User: The target is diacetyl reductase [(S)-acetoin forming].

Target sequence: MSSHTQRKPVALAIGAGDGIGAAFARRFARSGYSVVVARRDAGKSEDLINTLAAEGHSLQAVSLDARDPEQISSLFDKVEQEVGKIEVVLFNAGSNSPFPFIETDPVIFRKIWELACFGGFLTMREAAARMVPRGKGTILVTGASASLRGKAGFGAFASAKHGLRALAQSLAREIGPKGVHVVHLVIDAGVDMPAIHERRRKKFGDDHVDEENILVKPDSVAEAFHTLVKQPKDAWTHELDLRPYGEDW

Starting nanobody, numbered sequentially: QVQLVESGGGLVQAGDSLRLSCAASGRTGSLSNTGWFRQALGKEREFVAVIDWGFGNTYYTDSVKGRFTISRDNAKNTVYLQMNSLKPEDTAVYYCARTLYFSFDPPTSEKDYHYWGQGTQVTVSS

Modelled complex:
């Protein structure tokens, strides 16, 4: 076996959609990683796979239910066996749809928690199990303003995101000394995606145009993730609050 | 791009066995599902079997369970369909197919598959 057959390190994203997940995939694929993205419908990643392949970069996609312990465990095993050693994991799952508190169906509440919190636990547990014996790796966990504040209408989502934040803190304390970097990155703003423009038009009128300086671009978030992975051990960031420069506090 | 080439079809008697091969070439990702479909004259193409890449999990349509076995040889980048106890009803063109992405739920719809072979004829006489 020659050196050109050595597998690239893997960057794995769970809950990878068309915004943050796709930007993560582009940034890491172009930085010497084999990238695997997992989402409910991997078919939606087809154009991105083909674009990156045309550039000579590796992106593979997996359809899975991030709430399923067996699927998450099997995904980590299969990626390690078939693709390469997982060195970076991003957990980026959850829905921020509003539900008035007293009208929130308990089944919906449980599903929100299962996706945004329990899925994060499953992902972090499997990543840690493989990174700790190696003494290296980075676990990136996507937070939101709901990780820090319980805004009216977001009780279910905020409870899940606060729980996810606590899990990241607990894991960082256990495995940081063992050489594994756990980061909670708070995207404390709207992300520049078609969906947010549509919501703001509904709120402020059909003629509303958002100023560019109040939204975070997905590629900027991906750049922050890549910077965090490259941090020296003596100056690891655990929690980062990412905000666009023009938005009022 | 991935090219898929089937081989091993032919004319056999009921009760006989055949082994179909599907050789893949080109740039192939390791996280995928590979399956077999078949199309009898005048009928729609139907799912037969699928194997995942890696752990070797398999899934079969009910009419072939116990008679057909899908397997793979990773070193040769080849997937096989061993067809035992063949019946006239198994007469069809058999197509190898491969997904662009992997799914834990077995992909049984032809819409799930992105790469297709040209097909190989299997004819089972009574």
């Amino acid at each position: 076996m020659s050196s050109h057959t050595q597998r690239k390190p893997v960057a794995l994203a769970i809950g990878a959609g068309d915004g943050i997940g796709a930007a993560f995939a582009r940034r890491f694929a172009r930085s010497g990683y084999s990238v695997v993205v997992a989402r409910r419908d991997a078919g939606k990643s087809e154009d991105l796979i083909n674009t990156l392949a045309a550039e000579g970069h590796s992106l593979q996609a997996v359809s899975l239910d991030a709430r399923d312990p067996e699927q998450i465990s099997s995904l980590f095993d299969k990626v390690e066996q078939e693709v390469g050693k997982i060195e970076v994991v991003l957990f980026n799952a959850g829905s921020n749809s509003p539900f008035p508190f007293i009208e929130t169906d308990p089944v919906i509440f449980r599903k929100i928690w299962e996706l945004a919190c329990f899925g994060g636990f499953l992902t972090m547990r499997e990543a840690a199990a493989r990174m700790v014996p190696r003494g290296k790796g980075t676990i990136l966990v996507t937070g939101a303003s709901a990780s820090l504040r319980g805004k009216a209408g977001f009780g279910a989502f905020a409870s899940a995101k606060h729980g996810l934040r606590a899990l990241a803190q607990s894991l960082a304390r256990e495995i940081g000394p063992k050489g594994v970097h756990v980061v909670h990155l708070v995207i404390d703003a709207g992300v520049d995606m078609p969906a947010i423009h549509e919501r703001r038009r509904k709120k402020f009128g059909d003629d509303h145009v958002d100023e560019e300086n109040i939204l975070v671009k997905p590629d900027s978030v991906a750049e922050a993730f890549h910077t965090l992975v490259k941090q020296p051990k003596d100056a690891w960031t655990h929690e980062l609050d990412l905000r666009p420069y023009g938005e009022d506090w | 791009q991935v090219q898929l080439v089937e081989s091993g079809g032919g004319l056999v008697q009921a009760g006989d066995s055949l082994r179909l091969s599907c050789a893949a070439s080109g740039r192939t990702g390791s996280l995928s599902n590979t399956g077999w479909f078949r199309q009898a004259l005048g009928k729609e193409r139907e799912f037969v079997a699928v194997i995942d890449w890696g752990f070797g999990n398999t899934y079969y349509t009910d009419s072939v369970k116990g008679r057909f076995t899908i397997s793979r040889d990773n070193a040769k980048n080849t997937v096989y369909l061993q067809m035992n106890s063949l019946k006239p009803e198994d007469t069809a063109v058999y197509y190898c197919a491969r997904t662009l992405y992997f799914s834990f739920d077995p992909p049984t719809s032809e819409k799930d598959y992105h790469y297709w072979g040209q097909g190989t004829q299997v004819t089972v006489s009574s």

All structures and changes in binding described here are computed, not measured.

The first step edits the binder with S30P and F104T. What happens?

Reply: Predicted affinity is far lower, and no reliable pose emerges. Binder Ser30 had hydrogen-bonded to the backbone of target Glu82, while Phe104 in CDR3 lay against target Val62, Leu64, Gln71, Ser74 and Leu75. Threonine probably cannot cover that patch, though the proline may also contribute.

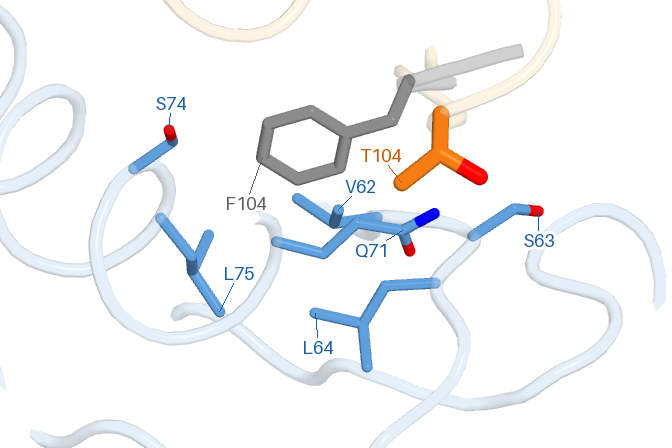
F104T overlaid on the earlier pose near target Val62, Leu64 and Leu75, with the old side chain gray, the new orange and the target blue. Dashes in these pictures mark polar contacts in a single prediction; some don't hold up in repeat predictions, and the text doesn't count them.

User: What about F55L?

Reply: The variant is predicted to bind more tightly and becomes the best design so far. In CDR2, Phe55 rested on target Asp77 and Lys78, whereas leucine only grazes Lys78 and Gln81. These lighter contacts do not explain the gain.

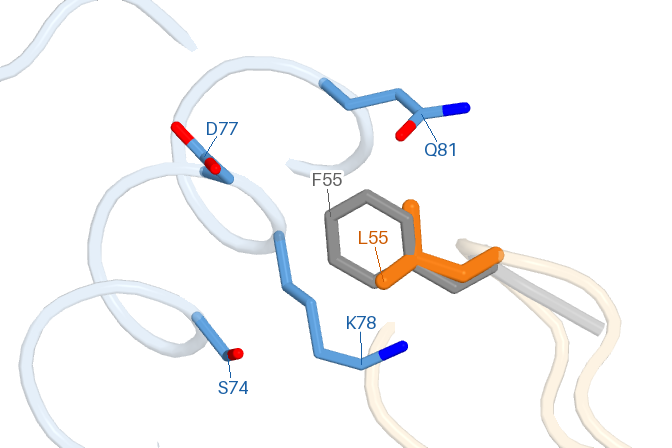
F55L beside target Asp77, Lys78 and Gln81.

User: And adding S30V and D105R?

Reply: Predicted affinity is higher, so both carry forward. Valine in CDR1 gives up serine's hydrogen bonds with target Gln60 and Glu82, merely brushing them. Position 105 has no lasting target contact before or after, and binder Arg72 now approaches the similarly charged target Lys78. Nothing here clearly accounts for the improvement.

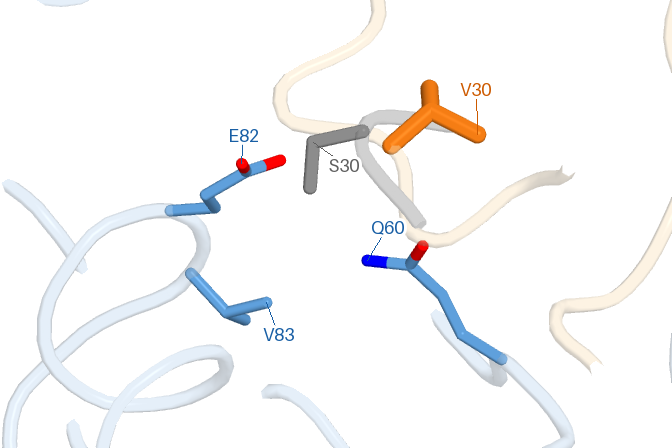
S30V near target Gln60, Glu82 and Val83.

User: What do L31W, G54A and L55F do?

Reply: They raise predicted affinity and are all kept. Binder Trp31 retains leucine's backbone hydrogen bond to target Gln60, loses Val36, reaches Val62, Leu75 and Val79, and hydrogen-bonds to Glu82. The backbone bond from binder position 54 moves from target Ser74 to Lys78, and the restored Phe55 rests on both. Binder Arg72 no longer crowds Lys78. Fuller hydrophobic packing plausibly helps, but no edit earns the credit alone.

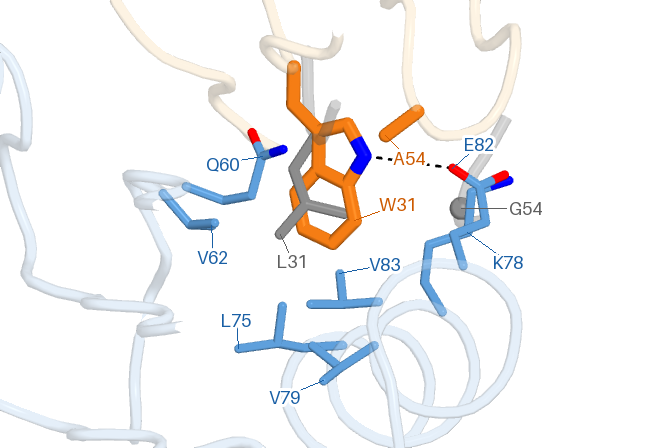
L31W and G54A with target Gln60, Val62, Leu75, Lys78 and Val79.

User: How about G29Q, A54E and S103T?

Reply: This design is predicted to bind much more weakly, with no dependable pose. The backbones of binder Gly29 and Ala54 had bonded to target Gln60 and Lys78, while Ser103 only skimmed target Ser63. Larger side chains may disturb those close backbone approaches.

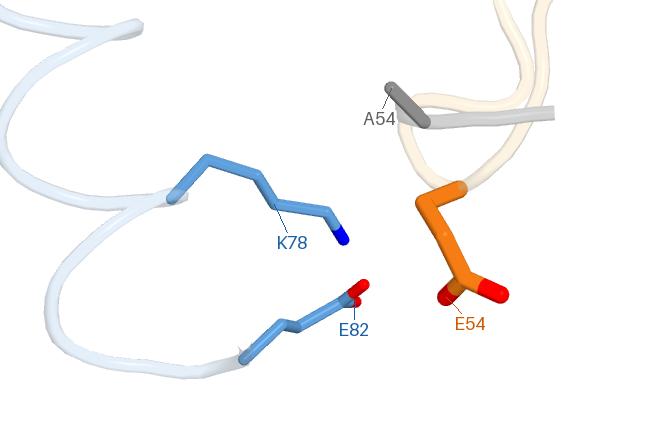
A54E overlaid on the earlier pose near target Lys78 and Glu82.

User: What follows from Y101F and F102W?

Reply: Predicted affinity is lower, so neither stays. Binder Phe101 still covers target Ala42, Gly43 and Ala61, and adds Ser63. Trp102 preserves the backbone pairing with the target strand at Ala61 and Ser63. Elsewhere, binder Arg27 gains a hydrogen bond to target Asn50, and Trp31 loses its bond to Glu82. Such modest differences leave the cause unclear.

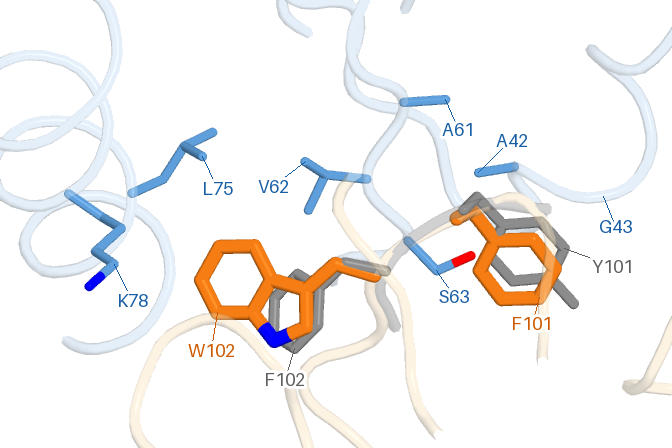
Y101F and F102W beside target Ala42, Gly43, Ala61, Val62 and Ser63.

User: And Y101L by itself?

Reply: Predicted affinity falls sharply, and the binder cannot be placed with confidence. This edit isolates Tyr101, which lay over target Ala42, Gly43 and Ala61. A flat ring probably suits the surface formed by these small residues better than branched leucine does.

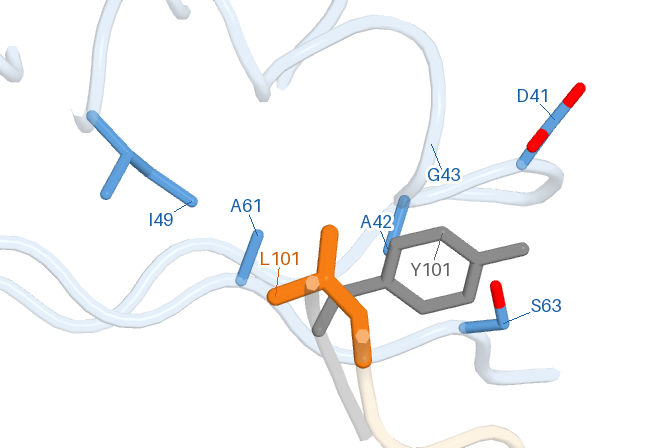
Y101L near target Ala42, Gly43 and Ala61.

User: What happens with N33L and H114R?

Reply: The pair is predicted to bind more tightly and gives the new best design so far. Binder His114 hardly reached target Glu46, but the longer, positive arginine forms salt bridges with Glu46 and Asp47. Position 33 makes no persistent target contact either way. Binder Arg27 also bonds to target Asn50, Val30 meets Ile49, and the Leu100 backbone bonds to Glu46, although the Trp31 bond to Glu82 and the Phe55 contact with Ser74 go. Charge pairing is a likely contributor, though it is not isolated.

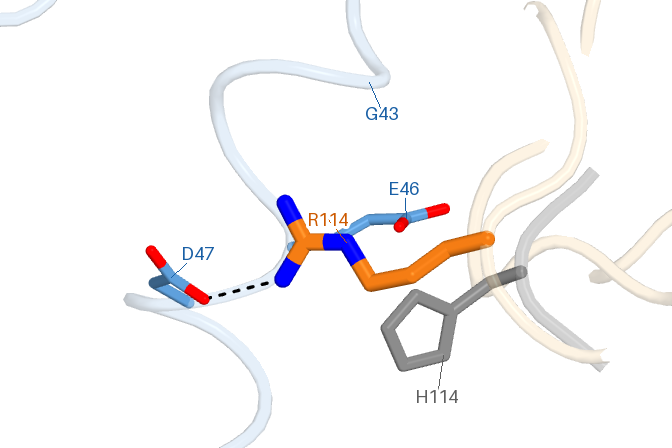
H114R beside target Gly43, Glu46 and Asp47.

User: How do T99D and L100I fare?

Reply: Predicted affinity is much lower, without a trustworthy pose. Binder Thr99 sat just beside target Glu46, which could repel an aspartate. Leu100 nestled against Glu46 and Ile49, and isoleucine's branching nearer the backbone may spoil that fit.

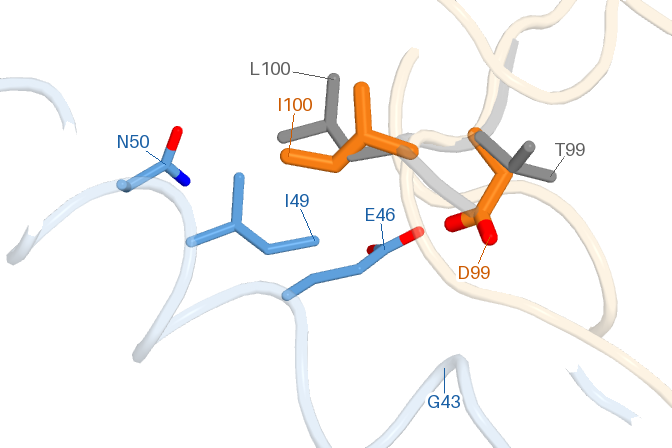
L100I and T99D overlaid on the earlier pose near target Glu46 and Ile49.

User: What about W31D with A54Y?

Reply: Much weaker binding is predicted, and the pose is uncertain. Binder Trp31 covered target Val62, Leu75, Val79 and Val83, a hydrophobic patch where a small charged group should be costly. Tyrosine also adds bulk where binder Ala54 only grazed target Glu82, so both edits are suspects.

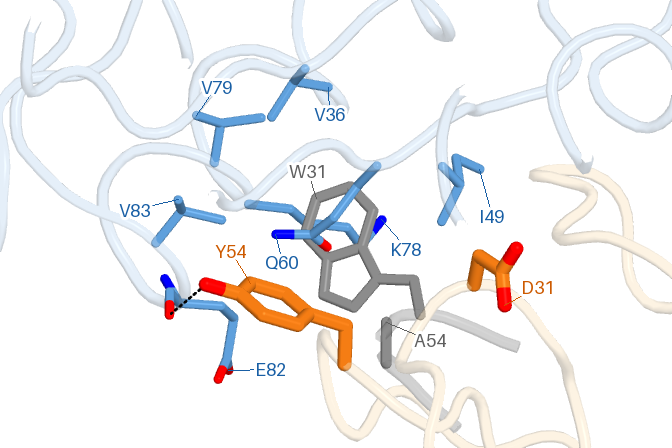
W31D and A54Y near target Gln60, Val79, Glu82 and Val83.

User: And S103V with Y115G?

Reply: Predicted affinity drops steeply, leaving no credible pose. Glycine removes the side chain of binder Tyr115, which hydrogen-bonded to target Asn50, and may loosen CDR3. Valine replaces Ser103, which lightly touched target Ser63. Their effects cannot be separated.

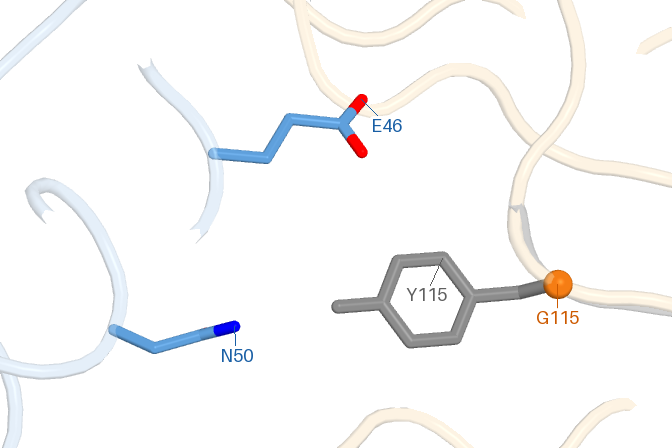
Y115G overlaid on the earlier pose near target Glu46 and Asn50.

User: What do W31L and R114K give?

Reply: The variant is predicted to bind far more weakly. Binder Leu31 keeps target Gln60 and Val83 and regains Val36, but misses Val62, Leu75 and Val79. Lys114 pairs with target Glu46 but not Asp47. Binder Arg27 also loses target Asn50 and Ala53, and Gly29 its bond to Gln60, despite new packing on Glu82 by binder Val30 and Ala54. The broader reach of tryptophan, arginine or both seems valuable.

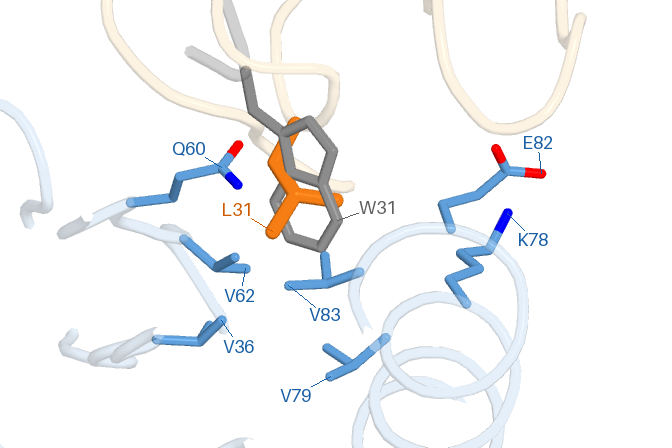
W31L among target Val36, Gln60, Val62, Val79 and Val83.

User: How about V30Y and F104H?

Reply: Predicted affinity is far lower, with no settled pose. Binder Val30 touched target Ile49, where tyrosine may be too large. Phe104 paired its backbone with target Ser63 and packed among Val62, Leu64 and Leu75. Histidine keeps a ring but is more polar, which probably suits that patch poorly.

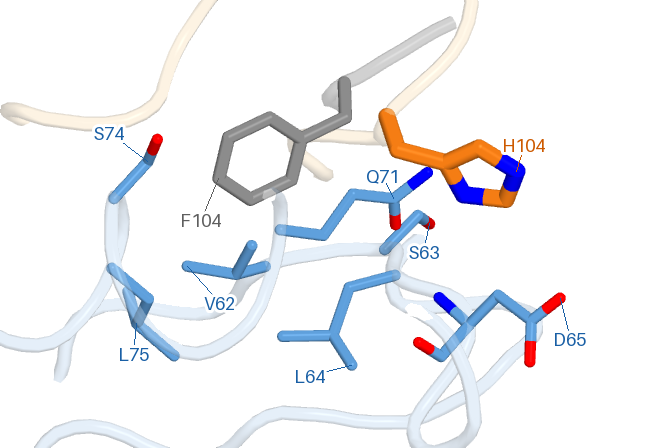
F104H overlaid on the earlier pose near target Val62, Leu64 and Leu75.

User: What comes of Y101P and S103R?

Reply: Binding is predicted to be much weaker, and placement is unreliable. Proline removes the binder ring lying on target Ala42, Gly43, Glu46 and Ala61, and may distort the neighboring backbone pairing. Arginine could also crowd the spot where Ser103 skimmed target Ser63.

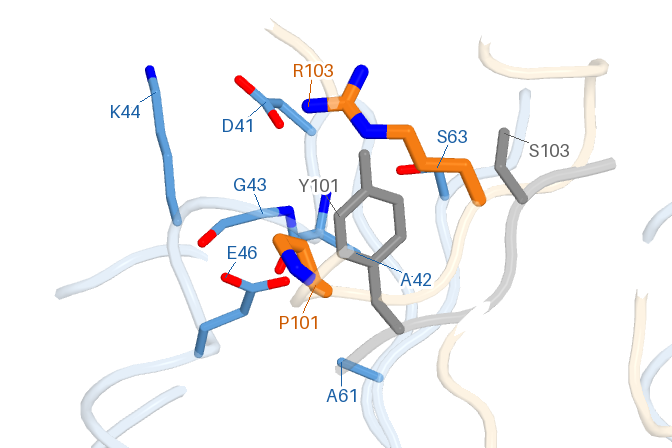
Y101P and S103R overlaid on the earlier pose near target Ala42, Gly43 and Ser63.

User: And T99W with Y115R?

Reply: There is a large fall in predicted affinity, and no convincing pose. Tryptophan may not fit where binder Thr99 just reached target Glu46, and arginine may not reproduce Tyr115's hydrogen bond to target Asn50.

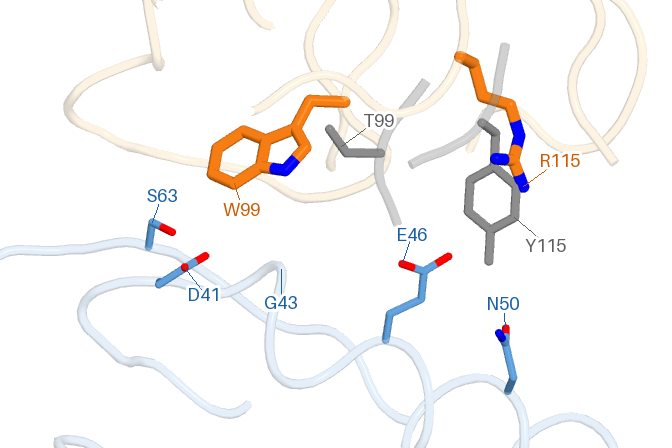
Y115R and T99W near target Glu46 and Asn50.

User: What about Y101D and R114Y?

Reply: Predicted affinity is much lower, with the pose in doubt. Aspartate replaces the binder's Tyr101 ring with a negative charge near target Glu46, while tyrosine cannot form Arg114's salt bridges to Glu46 and Asp47. Both plausibly work against this acidic patch.

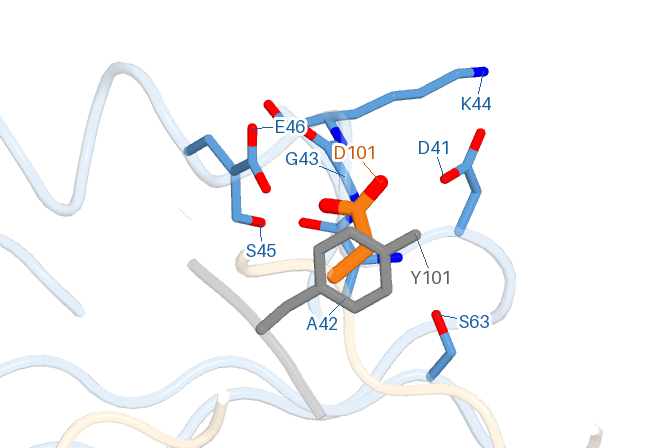
Y101D overlaid on the earlier pose near target Ala42, Gly43 and Glu46.

User: What happens with S32G and W53R?

Reply: The design is predicted to bind more tightly, and both edits are kept. Binder Trp53 met target Lys78 and Glu82 at the start, but by this step neither position holds a stable target contact, before or after editing. An effect on loop shape is possible, but the contacts offer no explanation.

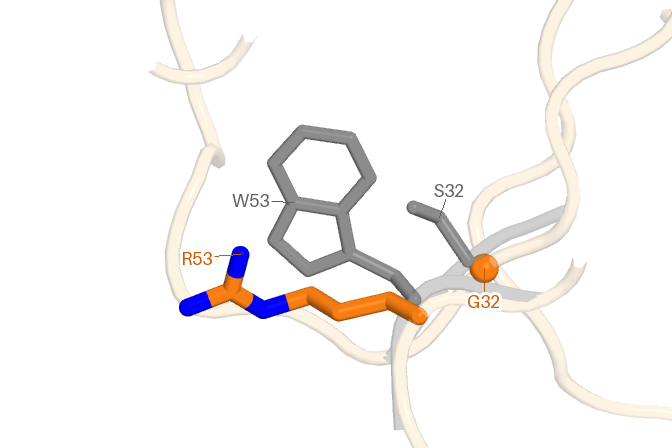
W53R and S32G, with no target residue close enough to be drawn.

User: Which design is best overall?

Reply: The one from that last step, with a confidently modelled interface and much higher predicted affinity than the start. It carries S30V, L31W, S32G, N33L, W53R, G54A, D105R and H114R.

Its sequence is: QVQLVESGGGLVQAGDSLRLSCAASGRTGVWGLTGWFRQALGKEREFVAVIDRAFGNTYYTDSVKGRFTISRDNAKNTVYLQMNSLKPEDTAVYYCARTLYFSFRPPTSEKDYRYWGQGTQVTVSS

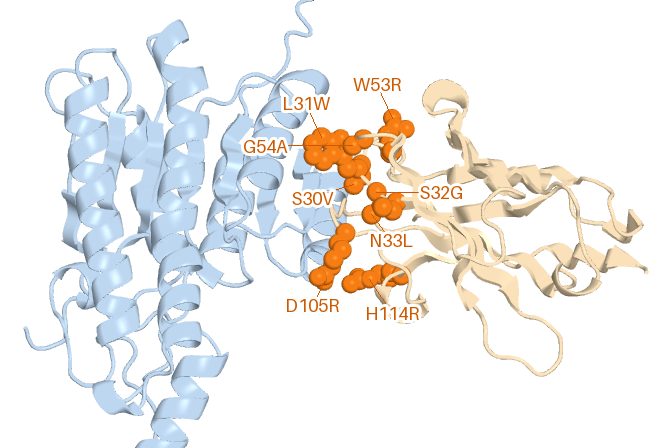
The final complex, with the target pale blue, the binder pale orange and side chains that differ from the start as orange spheres.

User: What does this target want from a binder?

Reply: The predictions favor a CDR3 that pairs its backbone with target Ala61 and Ser63 through positions 102 and 104, with aromatic side chains alongside. Binder Tyr101 covers target Ala42 and Gly43, and Phe104 lies against Val62, Leu64 and Leu75. In CDR1, they favor a large hydrophobic Trp31 against target Val62, Val79 and Val83, its backbone bonded to Gln60.

On the target helix bearing Glu46 and Asp47, they favor a positive Arg114, with Leu100 on target Ile49 and with Arg27 and Tyr115 hydrogen-bonding to Asn50.

They disfavor leucine in place of Tyr101, the clearest lesson from a lone edit. More tentatively, since these edits came in combinations, avoid small or polar residues at binder positions 31 and 104, acids near target Glu46, the loss of Tyr115, and added bulk at binder positions 29, 54, 99 and 103.